The target is the NIF system FeS cluster assembly NifU N-terminal domain-containing protein from the TACK group.

Target sequence: MKEKLKEETSRLMAELGYSNKAIELYVNNANLGELKKQYVFTTYLGSCGDFVELYLKIDKSGIIKNGKLYYVGCPGSAASVSAMIELIKGKPINEVKKLTEHDILNELGGLPKEKIDCAKFAILTLKKAIAEYEKMKGRSEI

Our starting minibinder: GEKEIRARIAELKAERAALAAEQLARGEAVETEPGPFEFPSLKTPLYLRFHAAFRESVALEQELKN

A model of the two together, with the target as the first chain:
């Protein structure tokens, strides 16, 4: 039963122009979850009602060690925030600050034309998480 | 079934939209750039209801994929 629904979702997404990478991230709930301690937390509500909770573990050297999320919204935004997490893992914050929506689109292999702005949602979520990290660091909360 | 799960997800989306709008009206959420608005407090009763609706939606969407 669940494999039929997953296969049907994948087929519909392919018909709508989603890449194999975007489909895999979405149907497999990539990066779903939360972190339990020593994490940076942020939320982001998009203009279309998409909502994400983002958890990042960042070590003392400023390296992103892990990322997890809970998400509701369209498959394009879900795949984009998951791809963003994959791109930032293992990288220093200073490098991650330079990420753009183009990098998200490259990681995904593109998105349908009407969903291109979903990559922007992911970058805005990331920028907010970095701002929260800088605030916590300035207050010695990390 | 699938039909009931999708109906519940739609109800929760409408509930989240209404709770977000109420929070904005009360000054418990603020409009921001680049985003539409944000929640300065994650502990208010309205935010906690929004969050509960969000997490139920997450669980139901997982049920559809599993």
């Amino acid at each position: 039963m669940k494999e039929k629904l997953k296969e049907e979702t994948s087929r519909l997404m392919a018909e709508l122009g989603y890449s194999n990478k975007a489909i895999e991230l979405y149907v497999n709930n990539a990066n779903l979850g939360e972190l339990k301690k020593q994490y940076v937390f942020t939320t982001y509500l998009g203009s279309c009602g998409d909502f994400v909770e983002l958890y990042l573990k960042i070590d003392k050297s400023g390296i992103i060690k892990n990322g997890k999320l809970y998400y509701v919204g369209c498959p394009g935004s879900a795949a984009s925030v998951s791809a963003m997490i994959e791109l930032i893992k293992g990288k220093p914050i200073n490098e991650v600050k330079k990420l753009t929506e183009h990098d998200i689109l490259n990681e995904l292999g593109g998105l349908p034309k009407e969903k291109i702005d979903c990559a922007k949602f992911a970058i805005l979520t990331l920028k907010k998480a970095i701002a929260e990290y800088e605030k916590m660091k300035g207050r010695s909360e990390i | 079934g699938e039909k009931e799960i999708r109906a519940r997800i739609a109800e929760l989306k409408a509930e989240r939209a209404a709770l977000a709008a109420e929070q904005l009206a009360r000054g418990e959420a603020v409009e921001t750039e680049p985003g539409p608005f944000e929640f300065p407090s994650l502990k208010t009763p309205l935010y906690l209801r929004f969050h509960a609706a969000f997490r139920e939606s997450v669980a139901l969407e997982q049920e559809l994929k599993n």

Every structure and outcome you will meet here is a computed prediction, and none has been measured in an experiment.

## Trial 1: A52R

We begin in the binder's second helix, where A52 has no steady contact with the target, and put in arginine. Carrying A52R, the binder is predicted to bind about as well as before. The arginine finds no lasting partner either, which probably explains the tie. The starting sequence remains our working design, the one each new mutation is built on.

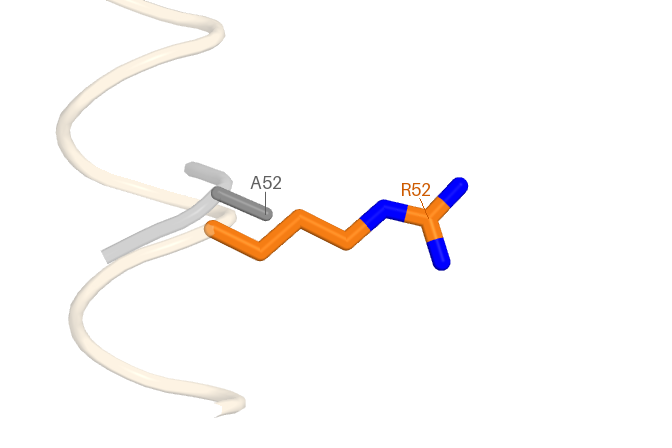
A52R, with the old side chain gray and the new one orange; target residues, blue in these close-ups, are too distant to be drawn here. Here and below, any dashes link polar atoms that lie close in one sampled model; only those that persist from model to model count as bonds in the text.

## Trial 2: R55F

One turn along, the binder's R55 forms salt bridges with target E34 and E53, hydrogen-bonds to target Y55 and rests against Y70. We make it phenylalanine. Note that R55F sharply weakens predicted affinity. The variant cannot be placed reliably on the target, so we have no new contacts to read. Presumably an uncharged ring is a poor substitute for arginine beside acidic side chains.

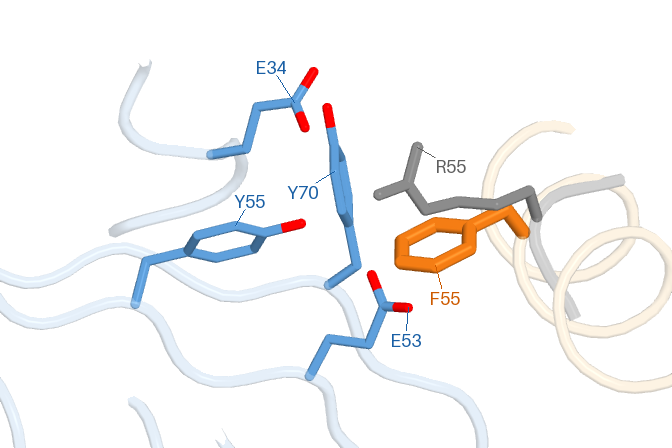
R55F, overlaid on the earlier design's pose, with target E34, E53, Y55 and Y70.

## Trial 3: F54W

Next door, the binder's F54 nestles among target F51, E53, Y70, Y71 and V72, and we enlarge it to tryptophan. Versus the working design, the F54W variant is predicted to be much the weaker binder. No trustworthy bound arrangement emerges. My inference is that this largely aromatic patch cannot accommodate the bigger ring system.

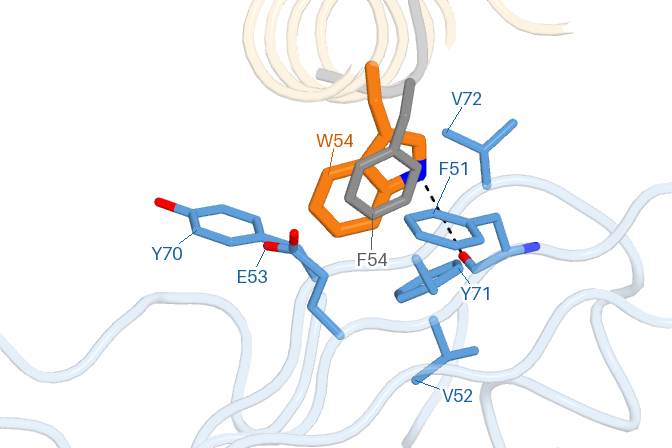
F54W among target F51, V52, E53, Y70, Y71 and V72.

## Trial 4: A29L

Now to a binder loop, where A29, which has no stable partner on the target, becomes leucine. Against the working design, A29L wins on predicted binding. The leucine reaches target L45, and the binder's F37 picks up a contact with target S47. A longer hydrophobic side chain plausibly covers surface that alanine leaves open. We carry A29L forward.

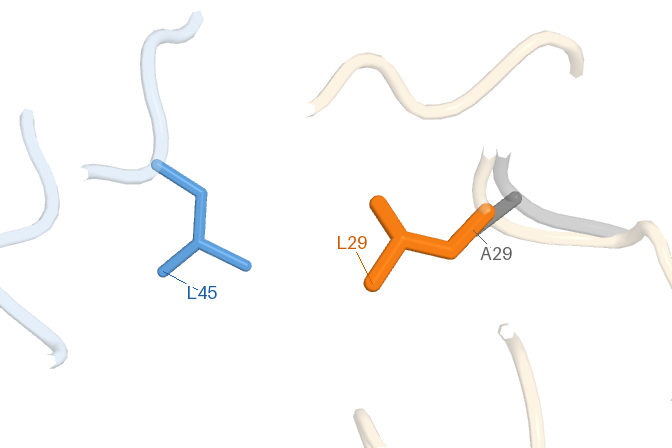
A29L beside target L45.

## Trial 5: F54L and L64A

Both mutations lie in the binder's second helix. F54L alters the ring sitting in the target's aromatic patch, and L64A shortens a leucine that touches target L5. The predicted effect on the binder's hold? Far looser. With no dependable model of the complex, we cannot divide the blame, though I suspect leucine fills the patch less well than phenylalanine.

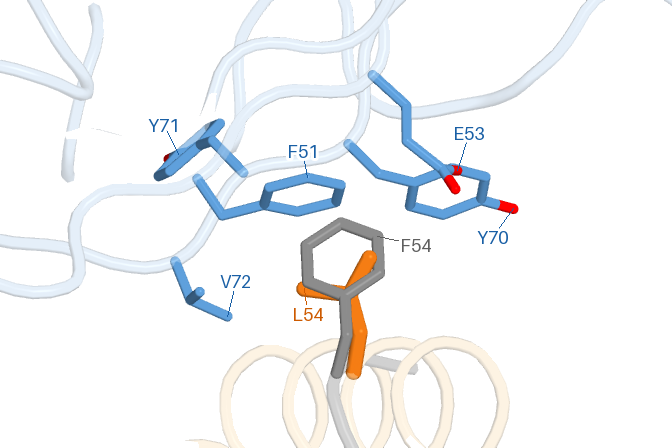
F54L with target F51, E53, Y70, Y71 and V72.

## Trial 6: R16Y and L29K

In the binder's first helix, R16 leans on target V72, while its loop residue L29 meets target L45. Carrying R16Y and L29K, the binder is severely impaired in predicted binding relative to the working design. Where it would sit is uncertain. A charge beside hydrophobic L45 could be costly, as could a rigid ring near V72, but the pair doesn't tell us which matters.

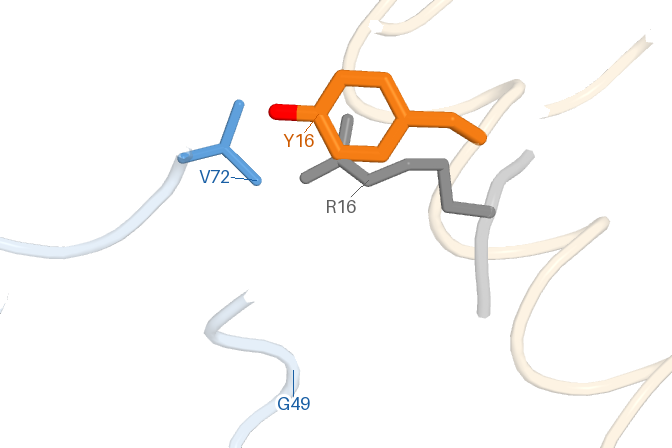
R16Y near target G49 and V72.

## Trial 7: F37W

The binder's F37, in its second strand, lies against target L45 and S47 and shares a backbone hydrogen bond with L45. Here it becomes tryptophan. F37W, we note, leaves predicted affinity about as it is. Those contacts all survive, and the binder's P36 now touches target K128. This site seems to have room for a larger ring without rewarding it, so we keep phenylalanine.

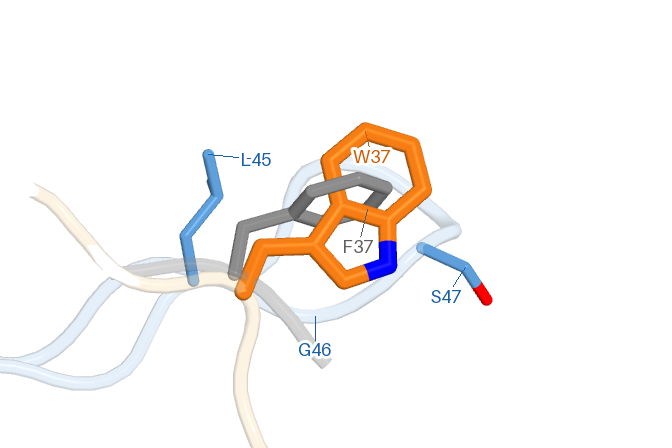
F37W alongside target L45, G46 and S47.

## Trial 8: Q23M and H51R

Q23, in the binder's first helix, makes no sustained target contact, and H51, in its second, hydrogen-bonds to target E53. Versus the working design, the variant with Q23M and H51R is expected to be the stronger binder.

M23 stays out of the interface, R51 forms a salt bridge with E53, and the binder's F37 adds a contact with target G46. The charge pairing is a tempting explanation, but neither mutation is tested alone. Both enter the working design.

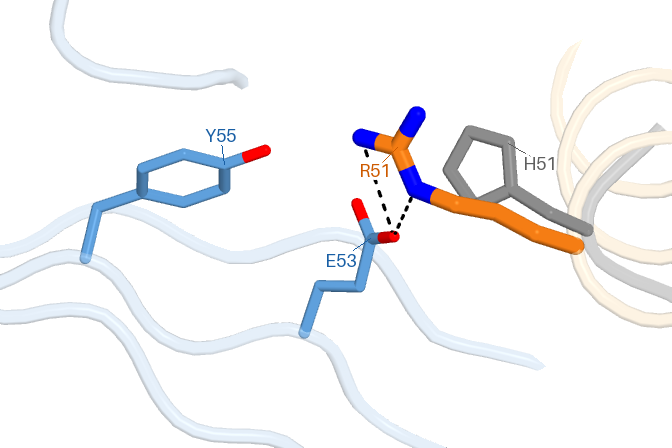
H51R with target E53 and Y55.

## Trial 9: F37I and R51Y

The binder's F37 now lies along target L45, G46 and S47, and its R51 pairs with target E53. Against the working design, the combination of F37I and R51Y loses heavily on predicted binding. Isoleucine retains only L45. Tyrosine touches E53 and hydrogen-bonds to it, but offers no charge. Reduced coverage at 37, an awkward ring at 51, or both may be responsible.

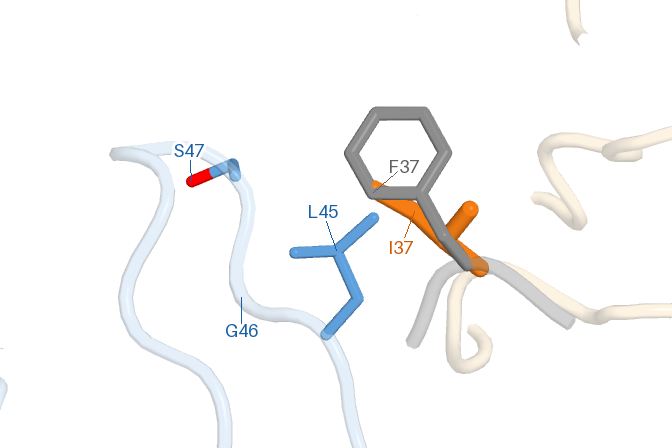
F37I with target L45, G46 and S47.

## Trial 10: E38D

In the binder's second strand, E38 makes a salt bridge with target K128. The mutation is E38D, the same charge on a shorter arm. The modelled hold on the target is neither noticeably tighter nor looser. Aspartate still reaches K128, so either acid appears to serve. The working design keeps E38.

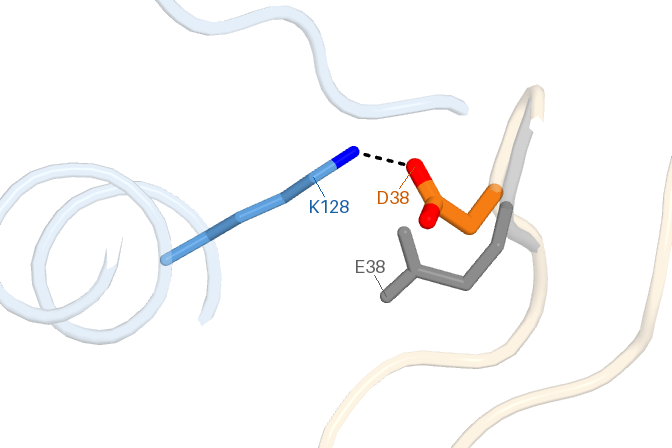
E38D and target K128.

## Trial 11: R16L

Back in the first helix, we take the binder's R16, which rests on target V72, and substitute leucine. Carrying R16L, the binder is predicted to bind less well than the working design. You might expect leucine to suit a valine, yet it makes no steady contact at all. Arginine's value here probably lies in its long, flexible reach.

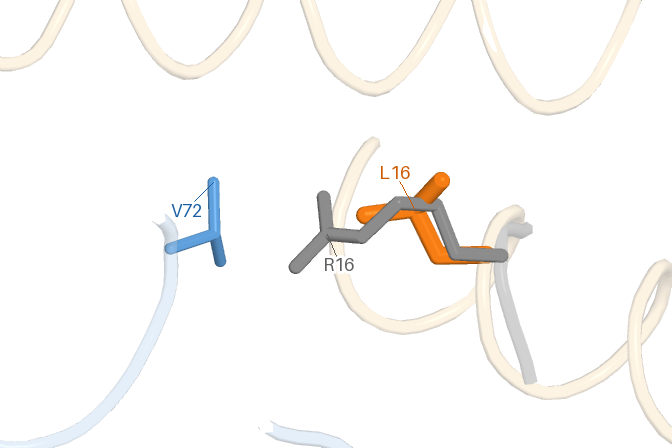
R16L and target V72.

## Trial 12: R51Y and N66W

The binder's R51 is salt-bridged to target E53, and its terminal N66 only grazes target M1 and K2. Taken together, R51Y and N66W weaken predicted affinity.

Y51 again lies against E53 with a hydrogen bond. W66 meets target N29 and makes a backbone hydrogen bond to K2, while the binder's L42 loses target F41. Both variants containing Y51 have now fallen behind, which casts suspicion on tyrosine without isolating it.

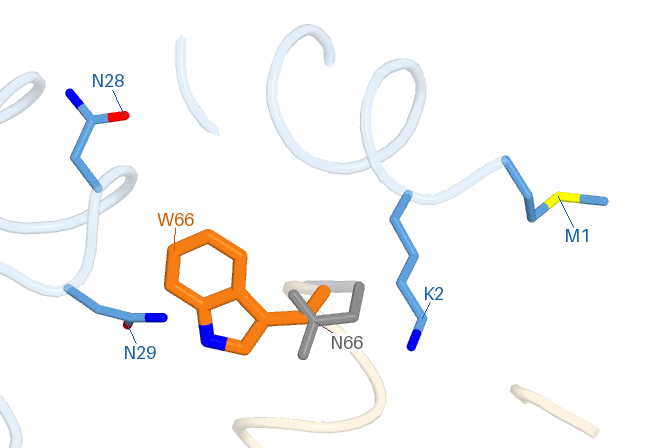
N66W near target M1, K2, N28 and N29.

## Trial 13: Q62N

Late in the binder's second helix, Q62 touches target L32, and we shorten it to asparagine. Versus the working design, the Q62N variant is computed to be about an equally good binder. It keeps L32 and adds a hydrogen bond to target N29. That bond may merely replace one with water, giving little net gain. Q62 stays.

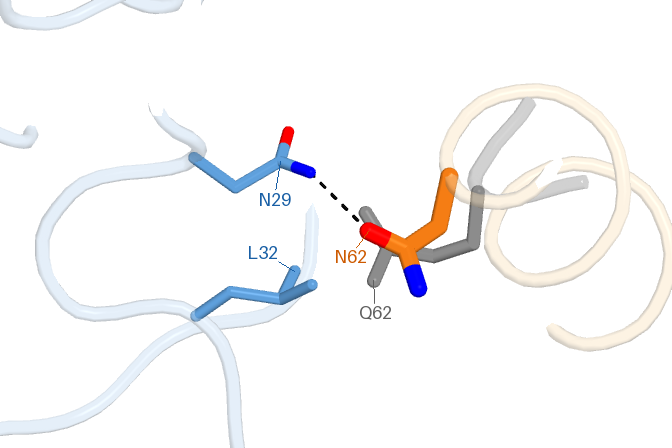
Q62N with target N29 and L32.

## Trial 14: E38Q and R55K

The binder's E38 pairs with target K128, and its R55 bridges to target E34 and E53 while lying on Y70. Against the working design, E38Q with R55K loses on predicted binding.

Q38 still touches K128 and hydrogen-bonds to it, K55 keeps only Y70, and the binder's P36 gains target G46. The salt bridges have vanished at both positions, a likely cause, though we can't apportion it. Notice that lysine preserves arginine's charge without preserving its acidic partners.

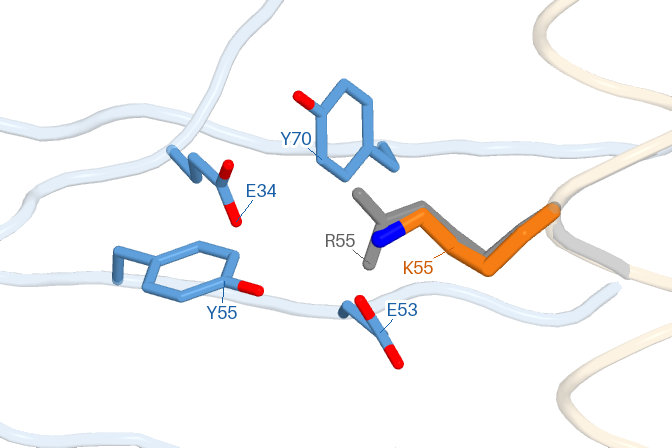
R55K with target E34, E53, Y55 and Y70.

## Trial 15: P36Y

In the working design, P36 of the second strand sits against target Y44. The mutation is P36Y, and the predicted hold on the target becomes far tighter.

Tyrosine keeps Y44 and also reaches target G46, K120, F121 and L124. Around it, binder E33 meets target L124, binder E38 meets Y44, and binder G35 forms a backbone-to-backbone hydrogen bond with target S47, although binder F39 lets go of L45. The ring probably fills a space between the target's strand and helix, and removing proline may also let the backbone settle. We carry P36Y forward.

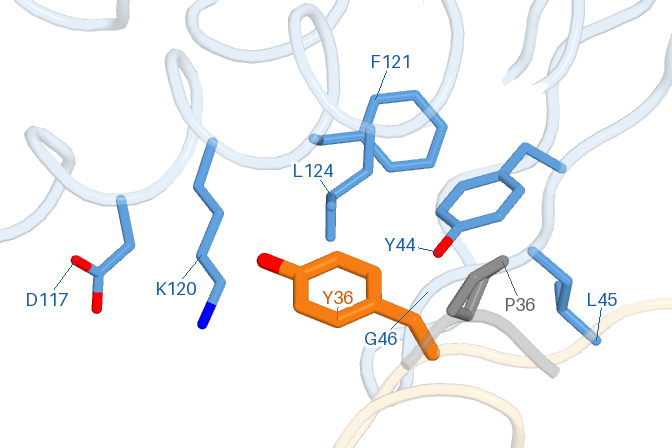
P36Y among target Y44, L45, G46, D117, K120, F121 and L124.

## Trial 16: R51N

We return to the binder's R51, with its salt bridge to target E53, and try asparagine. Carrying R51N, the binder is essentially unchanged in predicted binding. N51 hydrogen-bonds to E53, binder F39 regains target L45, and binder R55 recovers its hydrogen bond to target Y55. So the charge at 51 looks dispensable in this setting, perhaps because those gains compensate. We retain R51.

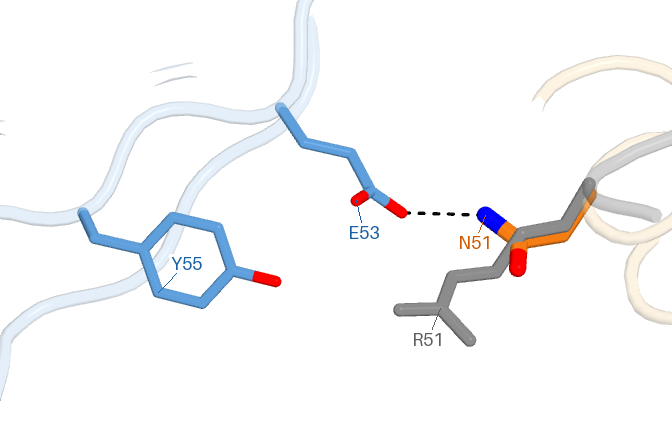
R51N with target E53 and Y55.

## The resulting design and what the target wants

The best design overall is the one from trial 15. It carries Q23M, A29L, P36Y and H51R, and is predicted to bind far better than the start, with a confidently modelled interface.

Its sequence: GEKEIRARIAELKAERAALAAEMLARGELVETEPGYFEFPSLKTPLYLRFRAAFRESVALEQELKN

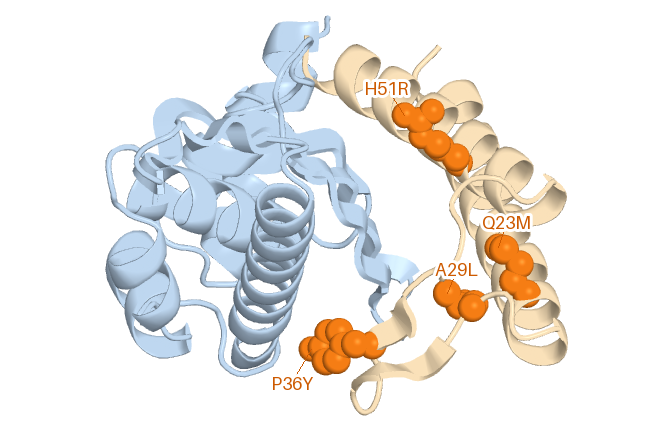
The whole final complex, with the target pale blue, the binder pale orange and side chains that differ from the start as orange spheres.

So what do the predictions favor? On the binder's second helix, they favor phenylalanine at 54, against target F51, Y70, Y71 and V72, and arginine at 55, facing target E34 and E53. Position 51 does well with a polar partner for E53, either arginine or asparagine. On the first helix, the long arginine at 16 reaches target V72.

Along the binder's loop and strand, they favor leucine at 29 for target L45 and especially tyrosine at 36, the largest gain we see, spanning target Y44 and the helix around F121. Position 37 accepts either phenylalanine or tryptophan, and 38 accepts either acid opposite target K128.

They argue against tryptophan at 54, phenylalanine at 55 and leucine at 16. More tentatively, because these mutations come only in pairs, they discourage shrinking 54, putting lysine at 29 or 55, removing the ring at 37 or the charge at 38, and placing tyrosine at 16 or 51. Above all, the predictions favor preserving the fit at 54 and the salt bridges at 55 while extending hydrophobic and aromatic packing around the target's Y44 and L45.